# Fitting a nanobody to a surface of helices and strands

A binding site that mixes greasy side chains, charges and exposed backbone poses a chemical problem: a partner must cover the nonpolar parts while compensating polar groups for the water they lose. Here that site lay on a CYTH domain-containing protein from a Gammaproteobacteria bacterium, and the partner was a nanobody. All structures and binding effects below were computed, and none was tested experimentally.

Target sequence: MKFTVMERFVLSSILPAEESFATLKLVRKAKENLSFNDIENQKLNIRQDGEQVIWDMQAAIEVDKNAAEVELGDTVTQLVVEALKKLDSEKKLKDEHFSLFEKFCI

Starting nanobody: QWQLVESGGGLVQAGGSLRLSCTASGFTFSPYGMAWYRQTAGNEREWVAFIIGDVNTFYAKSVKGRFTISRDNAKNTVYLQMNSLKPEDTAVYYCATLTSPSGSRLSPDYWGQGTPVTVSS

This is the structural model for those sequences.
């Protein structure tokens, strides 16, 4: 499955940091595969604007176009579904969750 | 209410190392991301590093390769390991939470009180 720059940030934030050792091993691998490589980081040009941290929107579109497929596996996929459904049930879904909710929970 | 408390600052010789800690209290540590900033007198706060979740890390060019941000959610703590320190790293260091991204930007939300770091030559 391919993910956008925004989706990779969101997935990295919602995946658990506390689980059994076996599950955390899978989650860490998934987060590593969602992380940006040196070429992607250089293209994004992450930098400061005032106190905000910004990247180039045009570069993000090009990164999305060339993004590698990411295999999450059944365990990590279930964790993503659970995290998104929890946000939904608590009425905490935001615009940045929308495309992921459609991908995983529809 | 969020409270962020930095610690680990102090005086160190150039080439030395320090590890800063930032502990959140008030509830479970679950902001979108965490960041370190630094500030010298009369200047705006300069971004140093941020972490999304607990693995996805980014660094300002001036510190990349020397500083490492990490997170221990069990302790509600984010760390900044600072190696190969230079006099120009002298500043008050602040941790901050980050809001979720909006467009192509991340914004700081809650700030700690800061911990001073002095790097002498």

Numbering is sequential along each chain, with no antibody scheme, and residues belong to the nanobody unless assigned to the target. Each mutant was compared with the parent sequence, meaning the best design up to that point.

## CDR2 on the helices, CDR3 on the strands

The first mutant combined Gly53Tyr and Arg105Gly. Gly53 had grazed target Ser12 and Ser13, while Arg105 had a salt bridge to target Asp49, a hydrogen bond to target Gln52 and contact with target Ile54. Predicted binding was weaker. Tyr53 hydrogen-bonded to the backbone of target Arg8 and Ser12, but Gly105 made little contact, and Asp54 lost its salt bridge to target Lys31. The lost ion pairs may have outweighed the gains.

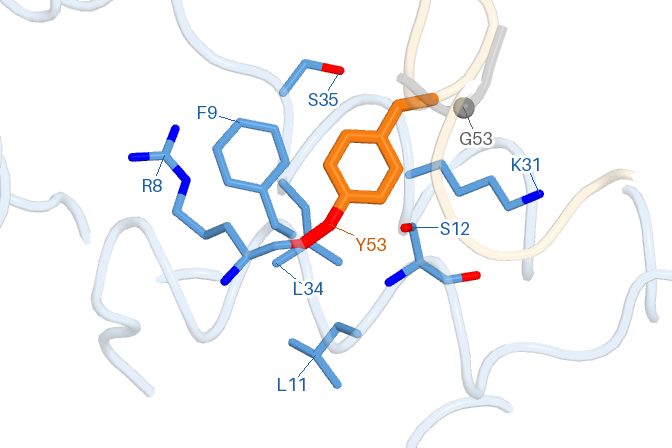
Gly53Tyr near target Arg8, Ser12 and Lys31, with the old binder laid onto the new pose (old side chain gray, new orange, target residues blue). Only one of the repeated predictions is pictured each time, with dashes for its possible hydrogen bonds; the description keeps to bonds found in a majority of the models.

Phe50Arg and Pro108His replaced a ring lying against target Phe9, Ile46 and Val53 and a proline resting on target Glu51. Predicted affinity decreased sharply. The mutant could not be placed reliably on the target. Burying a charge among nonpolar groups was a plausible cost, though either mutation could have been responsible.

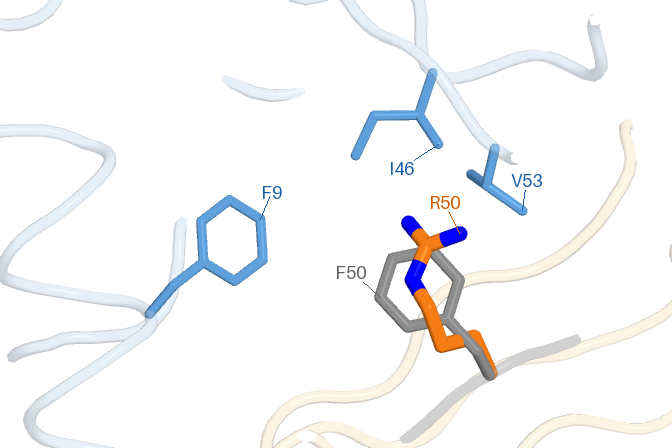
Phe50Arg, laid onto the parent's pose, beside target Phe9, Ile46 and Val53.

Gly53Lys and Asp54Asn changed the glycine near target Ser12 and Ser13 and the aspartate paired with target Lys31. This mutant was predicted to bind much more weakly. Its position was uncertain, but adding a positive charge and removing a negative one near a target lysine would be expected to favor repulsion.

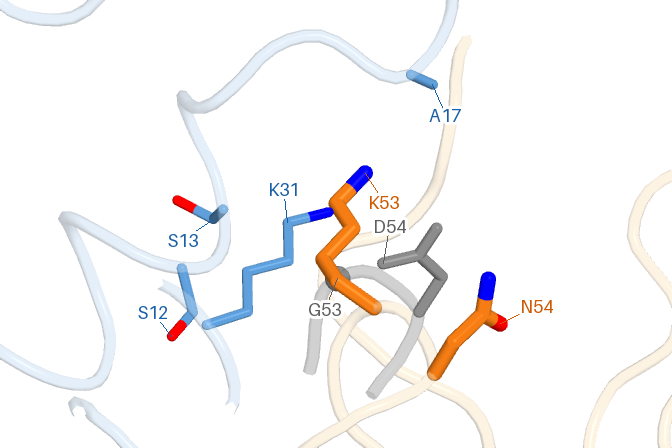
Gly53Lys and Asp54Asn with target Ser12, Ser13 and Lys31.

Asp54Leu, at that same salt bridge, came with Ser104Tyr, at a serine that touched target Trp55 and shared a backbone hydrogen bond with it. Predicted affinity decreased. Tyr104 kept those contacts and reached target Met57 and Ala60, whereas Leu54 hardly met target Lys31, and Phe50 and Ile52 lost some packing. The added surface probably did not repay the losses in CDR2.

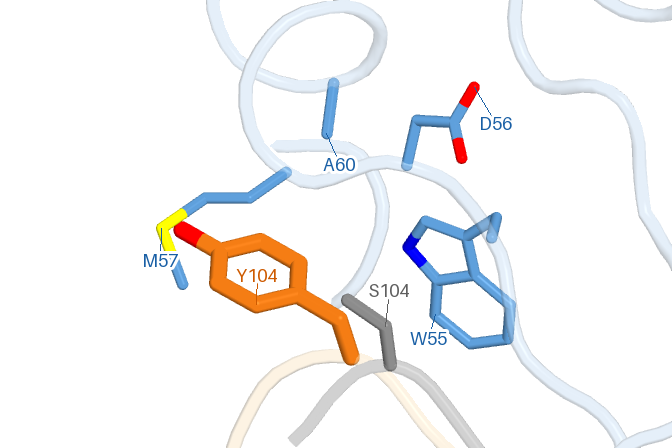
Ser104Tyr beside target Trp55, Met57 and Ala60.

## Around target Phe9 and Phe36

Asn56Leu was paired with Ser100Asp. Asn56 had only brushed the target's Phe9, Ser12, Ser35 and Phe36, and Ser100 had hydrogen-bonded to target Glu96. Predicted binding was stronger, and both mutations entered the parent sequence. Leu56 settled against the residues that asparagine had skimmed, while Asp100 formed a salt bridge with target Lys94 despite the nearby negative charge of target Glu96. Nonpolar burial, the new ion pair or both could explain the gain.

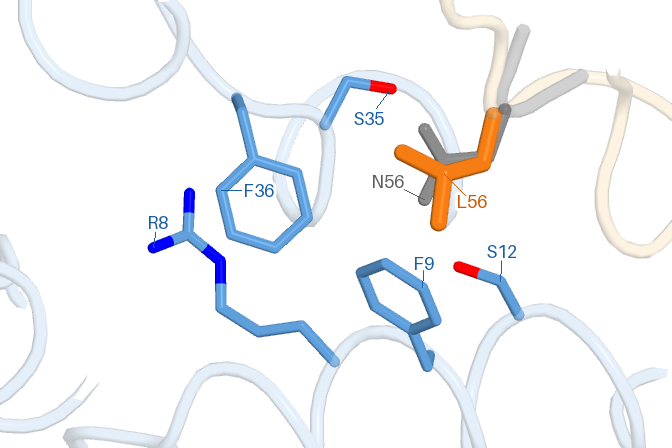
Asn56Leu among target Phe9, Ser12, Ser35 and Phe36.

Leu56Pro and Asp100Asn then altered that packed leucine and the partner of target Lys94. A large decrease in predicted affinity followed. Pro56 packed only against target Ser35, and neutral Asn100 scarcely reached target Lys94 or Glu96. Both recent gains were largely undone, so their separate values remained unknown.

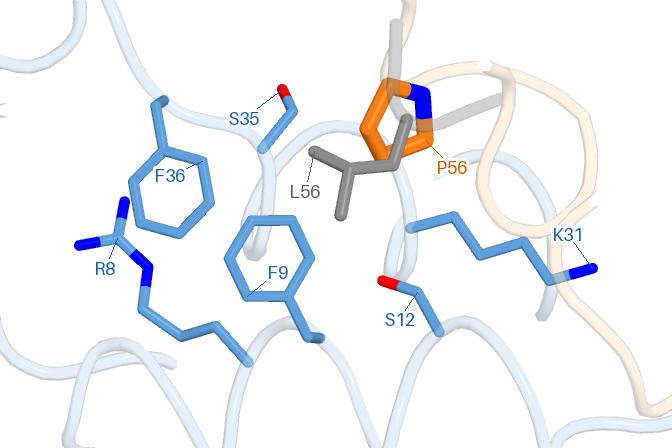
Leu56Pro with target Phe9, Ser35 and Phe36.

Phe58Leu and Ser104Val changed a ring touching the target's Phe9, Phe36, Asn41 and Ile46, and the serine on target Trp55. Predicted binding was far weaker. Val104 retained the backbone bond and added target Met57, but Leu58 no longer reached target Phe36 or Asn41. Leucine may have been too small for this patch, and a new salt bridge from Lys64 to target Asp38 evidently did not compensate.

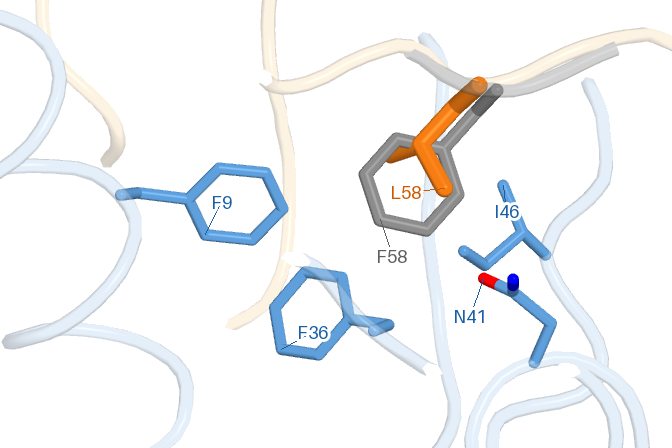
Phe58Leu facing target Phe9, Phe36, Asn41 and Ile46.

Val55Ser, made alone, replaced a side chain lying against target Lys31 and Glu32. The mutant was predicted to bind more tightly and became the parent sequence. Ser55 touched only target Lys31, so added contact did not explain the gain. A small polar residue may suit these charged surroundings better than a branched hydrocarbon.

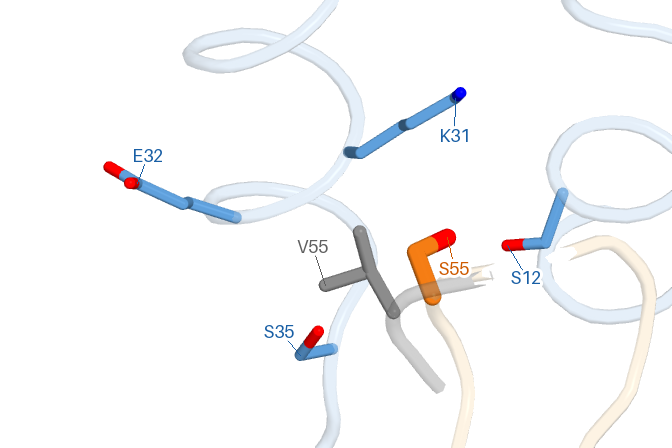
Val55Ser next to target Lys31 and Glu32.

## The strand edge and the neighboring nonpolar patch

Leu56Phe and Leu106Pro changed two leucines. Leu56 had covered the target's Phe9, Ser12, Ser35 and Phe36, while Leu106 had leaned on target Trp55 and paired its backbone with that of target Val53. Predicted affinity decreased greatly, and no dependable arrangement of the complex emerged. Proline lacks an amide hydrogen and could have disrupted the pairing, or phenylalanine could have crowded its site.

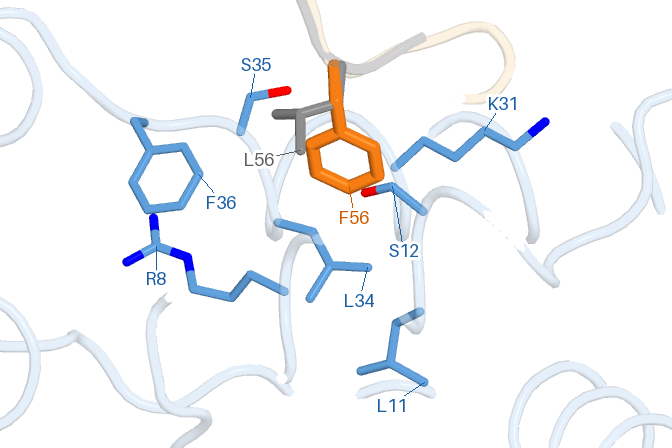
Leu56Phe, laid onto the parent's pose, near target Ser12, Ser35 and Phe36.

Ser104Asn changed only the serine bound to target Trp55. Predicted binding was essentially unchanged, and serine was retained. Asn104 preserved the backbone pairing, added a hydrogen bond to the backbone of target Trp55 and touched target Met57. A new hydrogen bond may merely replace one made with water.

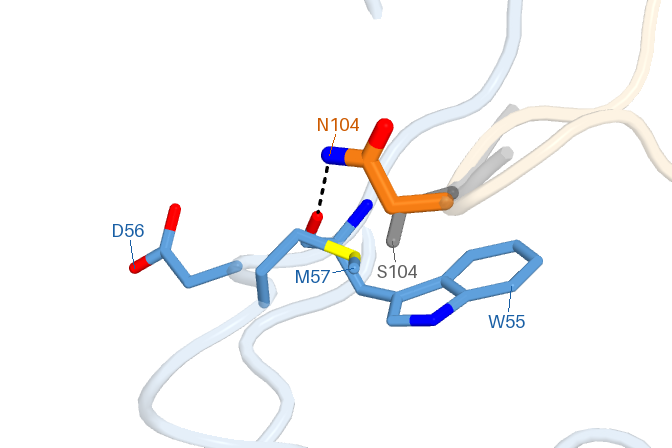
Ser104Asn beside target Trp55 and Met57.

Ser55Asn and Leu106Tyr altered the serine on target Lys31 and the leucine at target Val53 and Trp55. The pair was predicted to bind more weakly. Asn55 gained a hydrogen bond to the backbone of target Lys31, and Tyr106 kept its contacts while reaching target Phe9. However, Arg105 lost its salt bridge to target Asp49, and Ile52 left target Ser13. Accommodating the larger residues may have disturbed their neighbors.

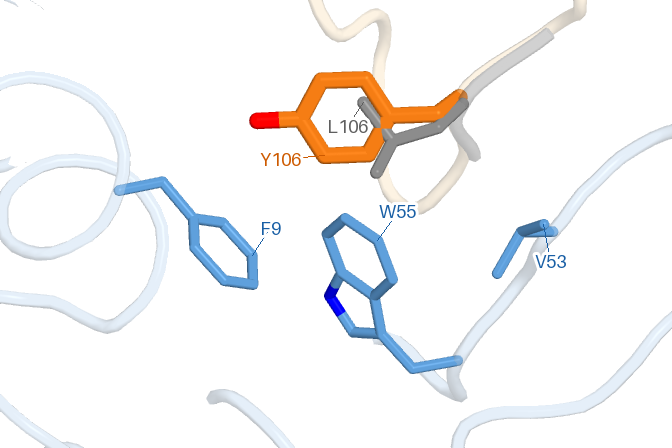
Leu106Tyr with target Phe9, Val53 and Trp55.

Tyr32Phe, at a CDR1 residue touching target Ser13, accompanied Leu106Gly, again at the contact with target Val53 and Trp55. Predicted binding was much weaker, with no trustworthy model of the contacts. Glycine would remove packing and loosen the paired backbone, although the missing tyrosine hydroxyl could also have mattered.

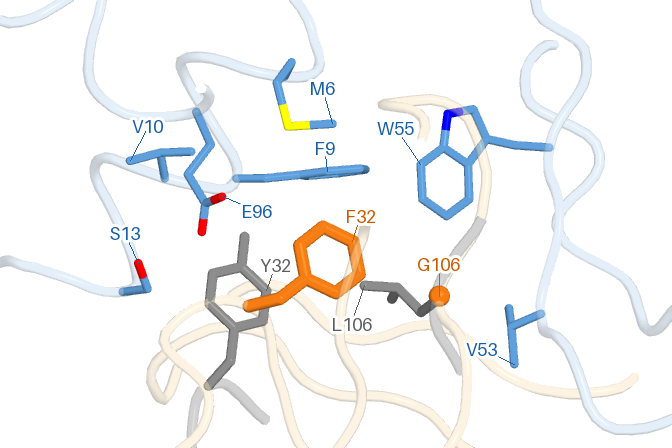
Tyr32Phe and Leu106Gly with target Phe9, Ser13, Val53 and Trp55.

Ser55Lys and Phe58Tyr changed the neighbor of target Lys31 and the ring on the target's Phe9, Phe36, Asn41 and Ile46. Predicted affinity decreased steeply. Lys55 sat near the like charge of target Arg28. Tyr58 hydrogen-bonded to the backbone of target Asn41 but lost both target phenylalanines. Repulsion and poorer aromatic packing probably both contributed.

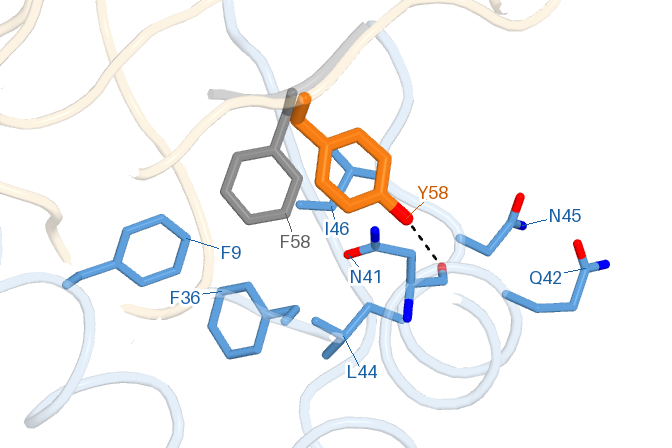
Phe58Tyr, in the mutant with Ser55Lys, near target Phe9, Phe36, Asn41 and Ile46.

Phe58Tyr, on the same patch, was also combined with Ser104Asn, at target Trp55. Here predicted binding was weaker. Asn104 behaved as before, and Tyr58 kept the ring's contacts while hydrogen-bonding to target Asn41. Because Ser104Asn alone had been neutral, Phe58Tyr was the likely cause. The contacts did not show why, though partly burying a hydroxyl can be costly.

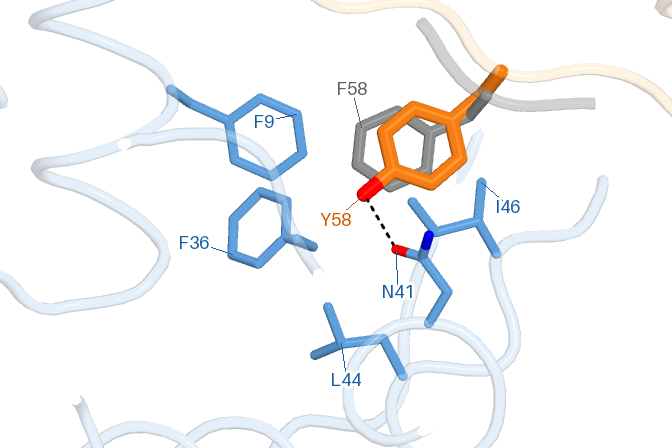
Phe58Tyr, in the mutant with Ser104Asn, near target Phe9, Phe36, Asn41 and Ile46.

## CDR3 from target Met6 to target Gln52

Gly33Pro was made with Asp100Tyr. Gly33 had no consistent target contact, and Asp100 had paired with target Lys94 while lying close to target Glu96. Predicted affinity increased, and both mutations were carried forward. Tyr100 gave up the salt bridge and packed against the target's Met6, Phe9 and Glu96, plausibly covering nonpolar surface and relieving repulsion. Pro33 made no lasting contact but might have stiffened CDR1, so the credit could not be divided.

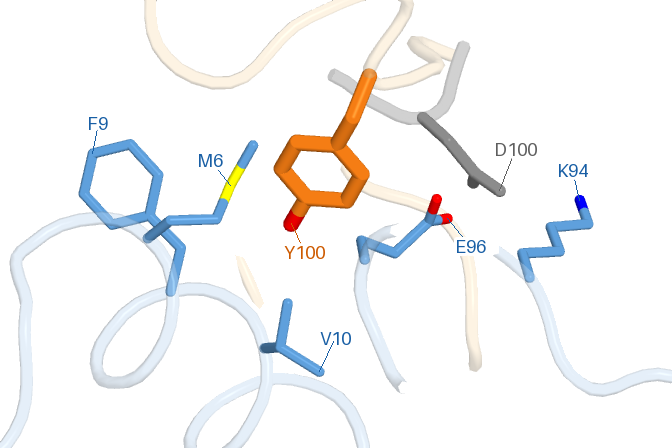
Asp100Tyr among target Met6, Phe9, Lys94 and Glu96.

Ser107Ala replaced a serine that touched and hydrogen-bonded to target Gln52. Predicted affinity stayed about level, and the parent sequence was kept. Ala107 still rested on target Gln52, now joined by Pro108, suggesting that the hydrogen bond had contributed little overall.

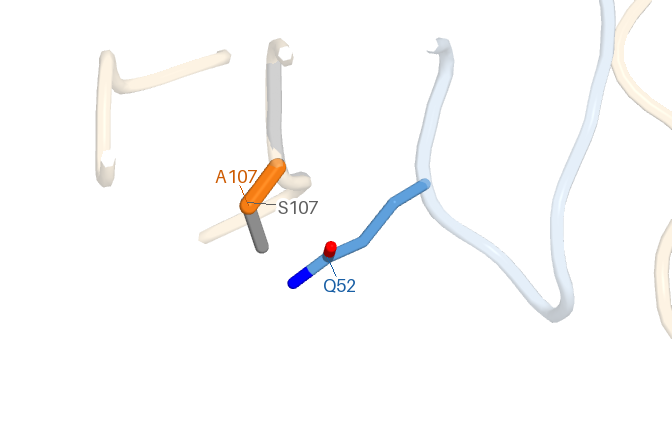
Ser107Ala beside target Gln52.

Phe50Tyr and Ser102Leu changed the ring on target Ile46 and Val53 and a serine in glancing contact with target Met6. The mutant was predicted to bind far more weakly. Tyr50 kept the ring's contacts, Leu102 found no stable partner, and Pro101 replaced Tyr100 against target Met6. A hydroxyl in nonpolar surroundings or a rearranged CDR3 could have been responsible.

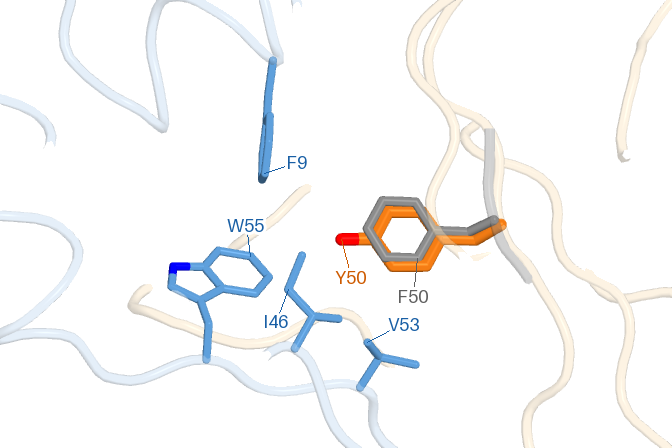
Phe50Tyr with target Phe9, Ile46, Val53 and Trp55.

## The whole interface

The best design carried Gly33Pro, Val55Ser, Asn56Leu and Ser100Tyr relative to the start. It was predicted to bind far more tightly than the starting nanobody, and its interface was modeled with confidence.

Final nanobody: QWQLVESGGGLVQAGGSLRLSCTASGFTFSPYPMAWYRQTAGNEREWVAFIIGDSLTFYAKSVKGRFTISRDNAKNTVYLQMNSLKPEDTAVYYCATLTYPSGSRLSPDYWGQGTPVTVSS

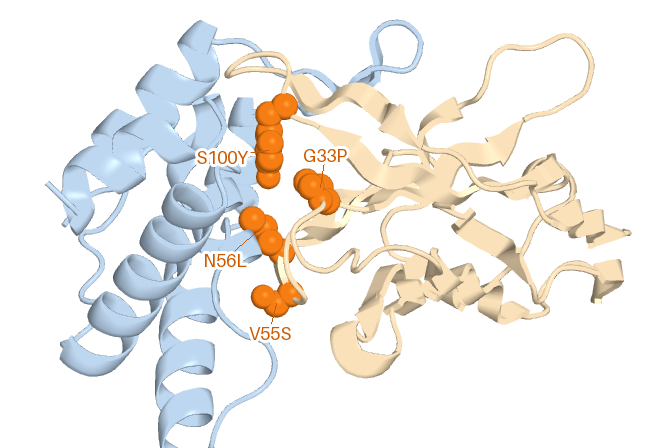
The final complex, with the target pale blue, the nanobody pale orange and side chains that differ from the start as orange spheres.

The predictions favored a nonpolar cover for the target's Phe9, Phe36, Ile46 and Val53, supplied by Trp47, Phe50, Ile52, Leu56 and Phe58. Tyr100, introduced alongside Pro33, extended that cover to target Met6. Ser104 and Leu106 paired their backbones with target Trp55 and Val53, and framework residues Tyr37, Arg45 and Trp111, which were never varied, met target Glu51.

Around this core, the favored designs kept acidic Asp54 opposite target Lys31, basic Arg105 opposite target Asp49, and a small polar serine at 55. Asparagine at 104 and alanine at 107 were tolerated. Mostly on the evidence of paired mutations, the predictions argued against a charge or hydroxyl at 50, a hydroxyl or smaller side chain at 58, lysine at 53 or 55, and replacing the leucines at 56 and 106.